A binder for Immunity MXAN-0049 protein domain-containing protein, from Microbulbifer, faces a mixed chemical problem. The site spans strands and loops in which aromatic and aliphatic side chains lie beside polar ones, so the binder must cover greasy surface while accommodating groups that would otherwise hydrogen-bond to water.

Target sequence: MCRRIYKRDGATEADIGILTFCSLVLTEGAWSELKEIAERYGHLLPWQYGERRLWLWNVTNVANVLDRDRSSFNHFGGVSHPVFTADKLTDNPVFKLREDNYTAIYCTYTFRQLIENHNFTGLEFEALDVA

Starting design, an 81-residue helical minibinder: NEEEEIEEILEKIVMKLLIKFARNWHLYNQNPESERNRKNFKKVIKKIIKKAEDEKFKKFFDDEDTKAFLKLLKDLAEELD

Predicted starting complex, target first:
């Protein structure tokens, strides 16, 4: 099962946020539990926002998992309807696509379950098609 | 109507610039020692900051999440200097 990650509305006190397309934002509590997977599949950057100490997580794992024959694309470099190849998802719990210019963050069940098991707030998961 | 069409054009311009940010952010993170990647990333950051101050585009940058994003961009621009 593959999911697109997006931000839950209005959650300024959330454990995890997203800054416009490109990075997850972790509070200290989320960072303490997620730092191992974050460093394995991306980079963490500490970031001070006012009095808040946050971590930006830039997912750098770019996975070649798209079924291009079944997927739909738009003319300015996006993927309007992604369809993934199931066999290729096994080692990619969280990733980005070159085909959409790295603008969306995707995950498999492994990452979603980690978030739900810790009851971290702030994220929503949209189910996507797998072939 | 003409006003709705103008807004769609302006929104599309902002979206294309943010996609360019995402691409350059990725390239910079792949090789931060590359002077070309660093220069290109700084250039797109400054362009977004400038658009956010432009009266035609200002409304696309008014919410809380976008203000946090603009703060990040200013911080990154300083680090890239």
């Amino acid at each position: 099962m593959c999911r697109r990650i997006y931000k839950r509305d209005g959650a300024t006190e959330a454990d995890i946020g997203i800054l416009t397309f490109c990075s997850l934002v972790l509070t200290e509590g989320a960072w303490s539990e997620l730092k191992e997977i974050a460093e394995r599949y991306g980079h963490l950057l500490p970031w001070q926002y006012g009095e808040r100490r946050l971590w930006l997580w830039n997912v750098t794992n770019v996975a070649n998992v798209l079924d291009r024959d079944r997927s739909s694309f738009n003319h300015f470099g996006g993927v309007s309807h992604p369809v993934f190849t199931a066999d290729k998802l096994t080692d990619n719990p969280v990733f980005k696509l070159r085909e959409d210019n790295y603008t969306a963050i995707y995950c498999t069940y492994t990452f979603r379950q980690l978030i739900e098991n810790h009851n971290f707030t702030g994220l929503e998961f949209e189910a996507l098609d797998v072939a | 109507n003409e006003e709705e069409e103008i807004e769609e054009i302006l929104e599309k311009i902002v979206m294309k610039l943010l996609i360019k940010f995402a691409r350059n952010w990725h390239l910079y993170n792949q090789n931060p020692e590359s002077e070309r990647n660093r220069k290109n990333f700084k250039k797109v950051i400054k362009k977004i900051i400038k658009k956010a101050e432009d009266e035609k585009f200002k409304k696309f940058f008014d919410d809380e999440d976008t203000k946090a994003f603009l703060k990040l961009l200013k911080d990154l621009a300083e680090e890239l200097d």

All structures here are models, and every verdict on binding is computed from them rather than measured. Each trial mutates the best design so far, called the parent.

## Trial 1: D75G

Binder D75, in helix 3, hydrogen-bonds to W47 on a target strand. The D75G variant is predicted to bind worse and is dropped. It yields no reliable bound model. Glycine has no side chain to offer W47 and favors helices poorly; either could explain the loss.

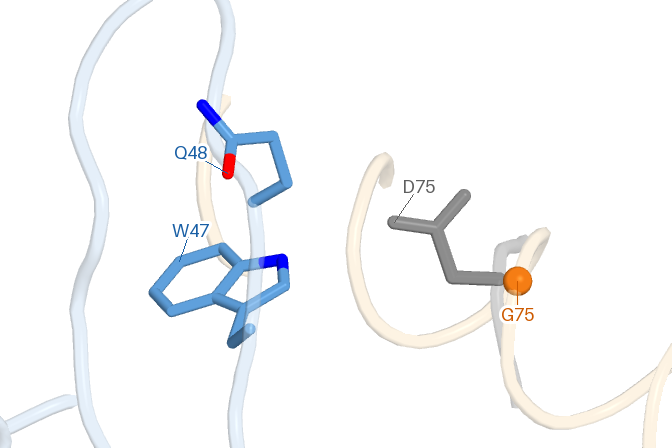
D75G near target W47 and Q48, with the old side chain gray, the new orange and target residues blue. The close-ups each come from a single predicted structure, whose polar contacts are dashed; the text follows the consensus of the predictions, so the two can differ.

## Trial 2: L18A/R23A/L76D

In helix 1, binder L18 rests on target T20 and F21, and R23 grazes target N101 and Y102. Binder L76, in helix 3, brushes target L45. With L18A/R23A/L76D, the predicted interaction is severely undermined, and no dependable pose emerges. Trimming side chains and placing a charge near a leucine could both hurt, but their effects cannot be separated.

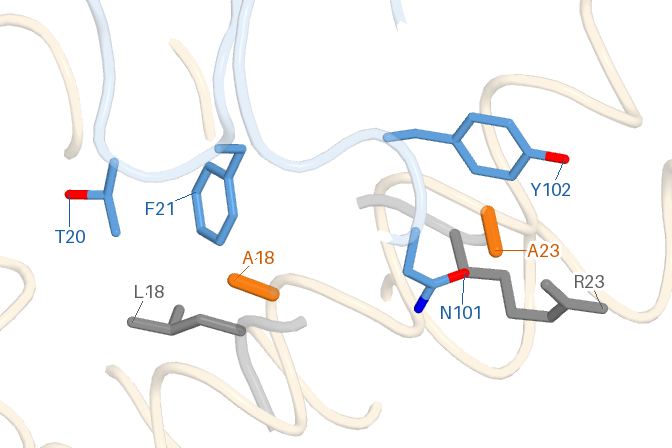
L18A and R23A with target T20, F21, N101 and Y102.

## Trial 3: L18Y/I19L/Q30L

Along helix 1, binder L18 touches target T20 and F21, I19 meets target N101 and T103, and Q30 just reaches target T60. The predicted consequence for complex formation is essentially nil, so the parent stays. Y18 keeps leucine's partners, L19 trades N101 for target F76, and L30 settles against T60. Binder M15 also gains F76, and N29 gains a backbone hydrogen bond with target H43. Gains and losses may cancel.

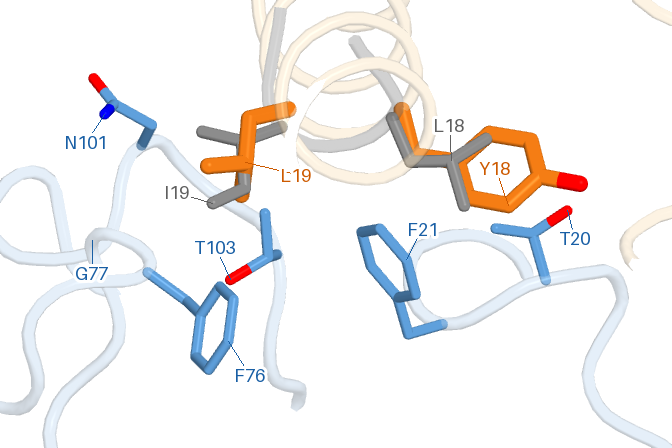
I19L and L18Y with target T20, F21, F76, N101 and T103.

## Trial 4: K71F/D75W

In helix 3, binder K71 lies against target Y49, and D75 hydrogen-bonds to target W47. The K71F/D75W mutant is expected to bind about as well as the parent and is not kept. F71 contacts both rings, W75 leans on W47, and binder R23 picks up target N101. Aromatic packing perhaps compensates for the missing hydrogen bond.

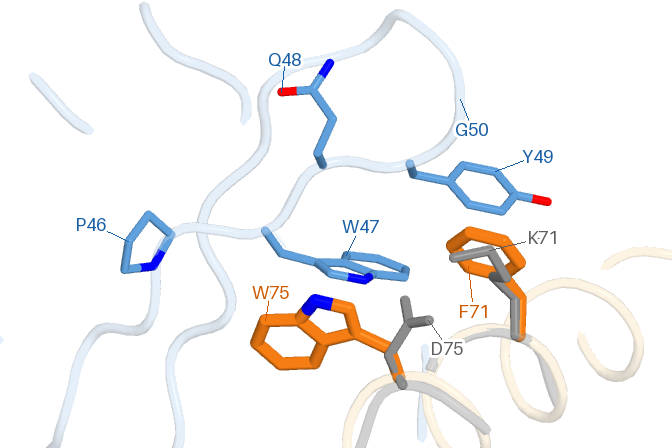
K71F and D75W beside target W47, Q48 and Y49.

## Trial 5: A22V/W25F

In helix 1, binder A22 sits against target T103, and W25 covers target C22 and N58. The A22V/W25F variant is discarded, with far worse predicted binding and no trustworthy pose. Branched valine may crowd a space suited to alanine, or phenylalanine may fit poorly where tryptophan lay.

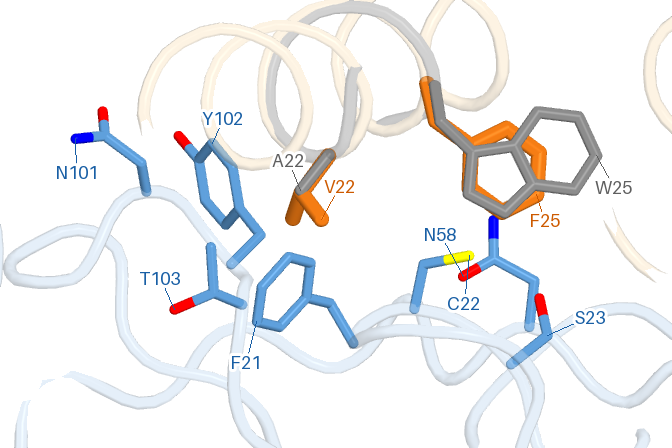
W25F and A22V, overlaid on the parent's pose, with target C22, N58 and T103.

## Trial 6: W25M/Q30V

Binder W25 contacts target C22 and N58, while Q30 makes glancing contact with target T60. Owing to W25M/Q30V, the modelled interaction is greatly reinforced, and this design becomes the parent. M25 retains both partners, and V30 packs against T60. Binder R23 gains packing with target N101, as does D75 with target W47. Flexible methionine may fit better than a rigid ring, and valine may suit threonine's methyl group, though neither mutation is tested alone.

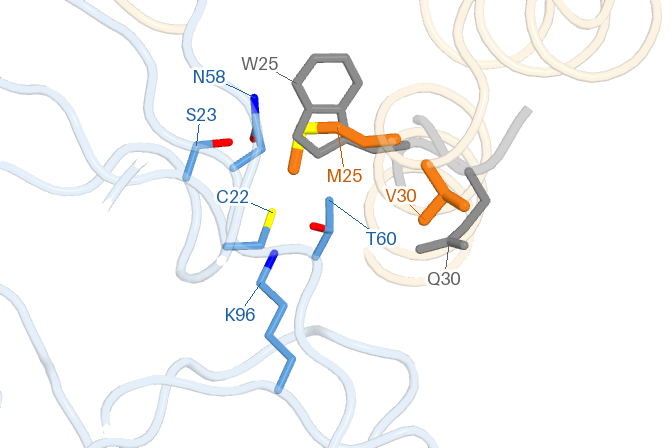
W25M and Q30V with target C22, S23, N58 and T60.

## Trial 7: I19L

In the new parent, binder I19 rests against N101 in a target loop. The computed consequence of I19L is a large loss, with no convincing pose, and it is rejected. Leucine has the same volume but branches farther from the backbone, so shape probably matters. Its tolerance in trial 3 may depend on the different residues around it.

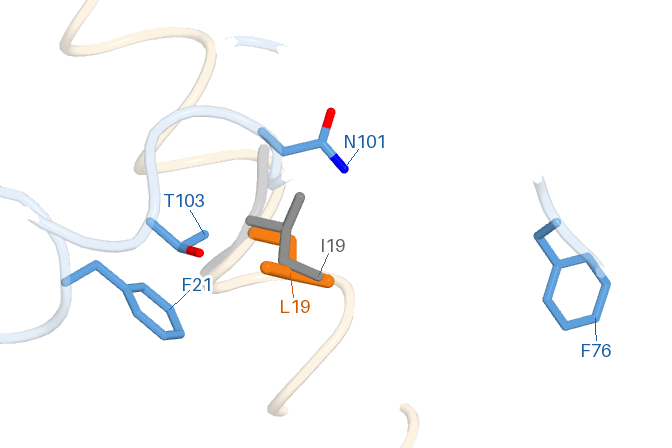
I19L among target F21, F76, N101 and T103.

## Trial 8: K12L/I19L/V30G

In helix 1, binder K12 has no steady partner, I19 touches target N101, and V30 touches target T60. The K12L/I19L/V30G mutant is expected to bind far less avidly than the parent and is set aside. Its placement is uncertain. I19L alone suffices for such a loss, so little can be learned about the other mutations.

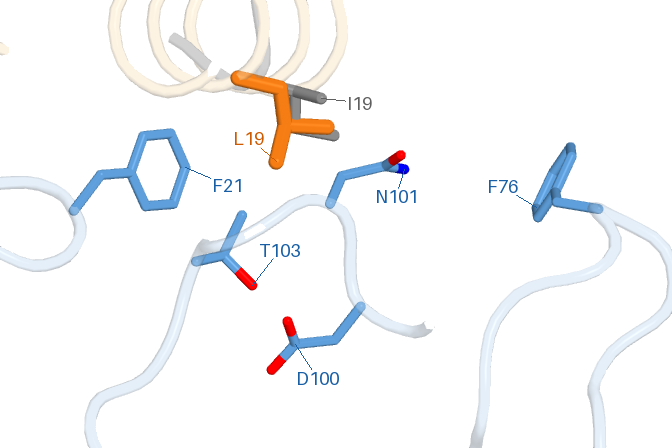
I19L with target F21, F76, D100, N101 and T103.

## Trial 9: R23S/D75I

Binder R23 lies along target N101 and Y102, while D75 both packs against and hydrogen-bonds to target W47. The R23S/D75I variant is predicted to bind far worse and is dropped. No reliable complex is modelled. Serine lacks arginine's reach and isoleucine lacks a hydrogen-bonding side chain, so both helices may lose their hold.

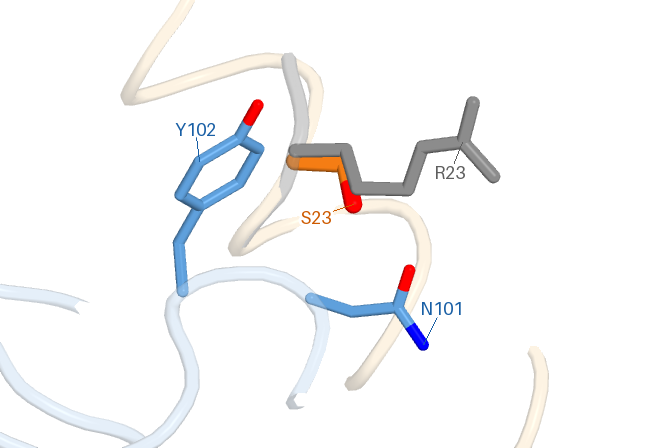
R23S beside target N101 and Y102.

## Trial 10: K12W/R23V

Binder K12 makes no lasting contact, whereas R23 meets target N101 and Y102. With K12W/R23V, the predicted interaction is weakened, and the parent stands. W12 reaches target F76 and V23 keeps arginine's partners, but binder K71 and D75 stop packing against target W47. Changes in helix 1 may shift the whole binder enough to loosen helix 3.

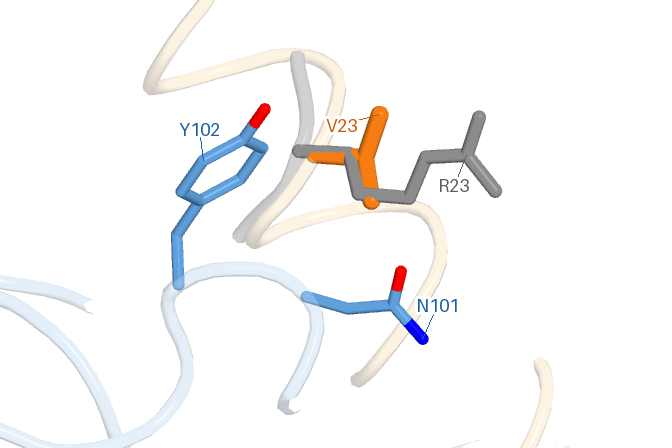
R23V beside target N101 and Y102.

## Trial 11: L72F

Binder L72, in helix 3, nestles among target L19, W47 and L56. The predicted effect of L72F on complex formation is a large loss, so leucine stays. F72 keeps those partners and adds target L45, yet binder K71 and D75 lose their packing against W47. The larger ring probably props the helix away from the strands.

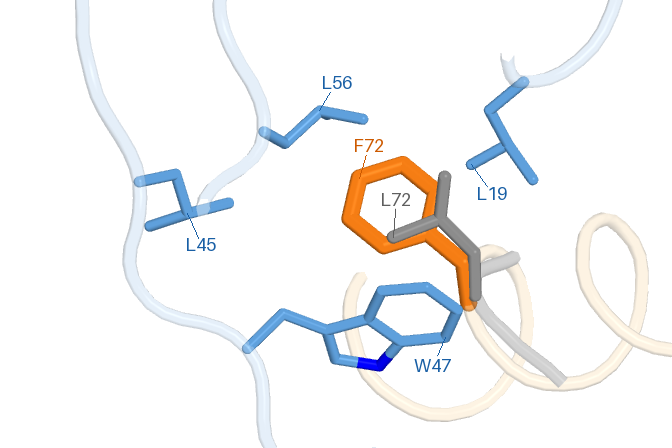
L72F among target L19, L45, W47 and L56.

## Trial 12: K12E/I19L

Binder K12 lacks a stable partner, and I19 contacts target N101. The K12E/I19L mutant is expected to bind less avidly than the parent and is not kept. E12 meets target F76, but L19 only skims target T103. Packing is lost between binder A22 and target T103, binder R23 and target N101, and binder K71 and target W47. I19L is the likely cause, perhaps softened by glutamate.

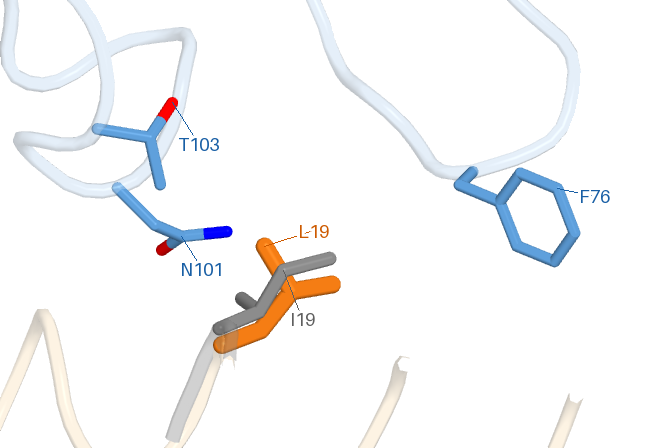
I19L with target F76, N101 and T103.

## Trial 13: K12D

Binder K12, early in helix 1, has no consistent contact with the target. The K12D variant is predicted to bind better and becomes the parent. D12 packs against target F76, and binder I19 gains target F76 and T103, although D75 loses its packing with target W47. Tryptophan and glutamate also reached F76, so that contact alone guarantees nothing. The shorter side chain or reversed charge may help seat helix 1.

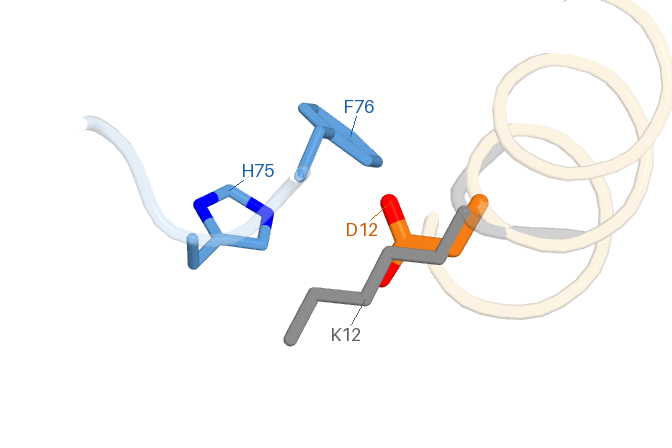
K12D beside target H75 and F76.

## Trial 14: K16R/L18K/N29S

In helix 1, binder K16 touches target F76, L18 touches target F21, and N29 meets target H43 and N58. With K16R/L18K/N29S, the modelled interaction is reinforced, and all are carried forward. R16 only grazes F76, while K18 holds F21, presumably through its methylene groups. S29 keeps its partners and adds a hydrogen bond to N58.

Elsewhere, binder R23 now hydrogen-bonds to target N101, M25 exchanges target C22 for S23 and L56, and I19 loses target T103. The new hydrogen bonds plausibly contribute, but no single mutation can take the credit.

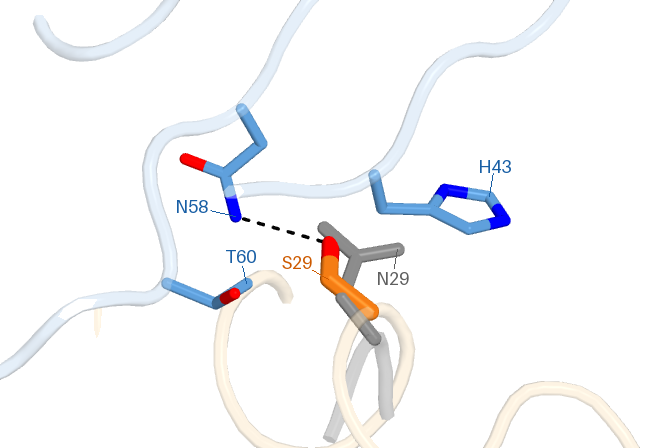
N29S with target H43, N58 and T60.

## Trial 15: H26Y

Binder H26, in helix 1, contacts target T60 and Y102. The computed consequence of H26Y is a large loss, and histidine is retained. Y26 additionally reaches target V62, but binder R23 loses both its hydrogen bond and its packing with target N101, and binder F21 leaves target T20. The longer side chain probably displaces its helix.

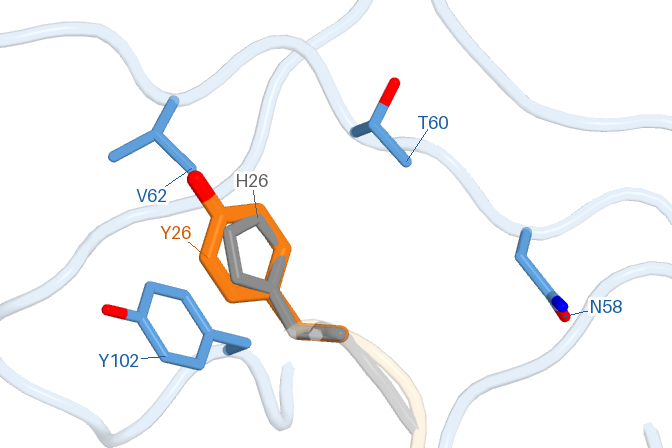
H26Y with target N58, T60, V62 and Y102.

## Trial 16: E64D/E79Q

Binder E64, in a loop, brushes target K7, and E79, in helix 3, rests on target L45. The E64D/E79Q mutant is expected to bind much as the parent does and is not adopted. D64 skims target G10, Q79 skims target L45 and P46, and binder D65 gains target L19. These conservative changes probably lie too near the rim to matter.

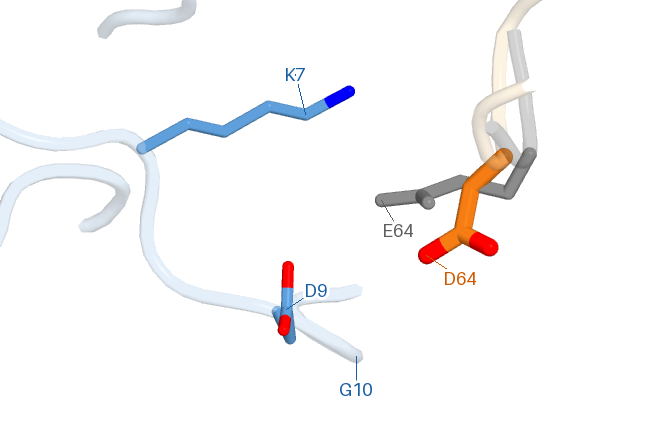
E64D near target K7, D9 and G10.

## The final design

The best design comes from trial 14 and carries K12D/K16R/L18K/W25M/N29S/Q30V, all in helix 1. Its interface is modelled with confidence, and its predicted binding is far better than that of the starting design.

Final sequence: NEEEEIEEILEDIVMRLKIKFARNMHLYSVNPESERNRKNFKKVIKKIIKKAEDEKFKKFFDDEDTKAFLKLLKDLAEELD

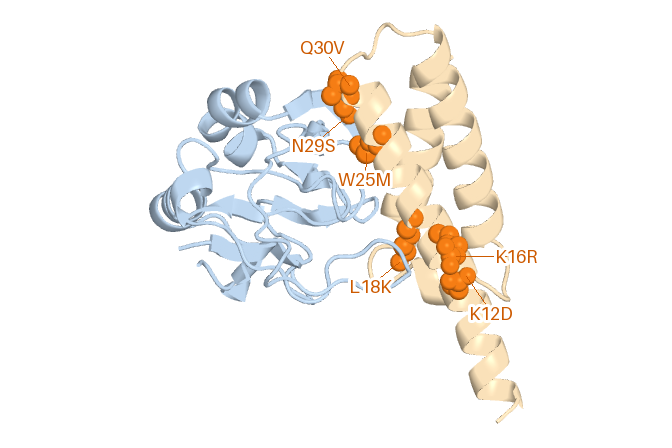
The final complex, with the target pale blue, the binder pale orange and side chains differing from the start as orange spheres.

## What the target wants

Along binder helix 1, the predictions favor close fit over bulk. Single mutations support aspartate at 12 by target F76, isoleucine at 19 by target F76 and N101, and histidine at 26 by target T60 and Y102. Combined mutations suggest small alanine at 22, long polar arginine at 23 for target N101, flexible methionine at 25, serine at 29 to hydrogen-bond with target N58, and valine at 30 against target T60.

On helix 3, they favor leucine at 72 among target L19, W47 and L56, and aspartate at 75 to hydrogen-bond with W47, although tryptophan is tolerated there alongside K71F. Left untested, binder F21 and F69 cover target T20 and F21, and binder D65 forms a salt bridge with target K7.

The models argue against larger rings at binder positions 26 and 72, glycine at 75 and, in the later parent, leucine at 19. An added contact is a poor bargain when it unseats its neighbors.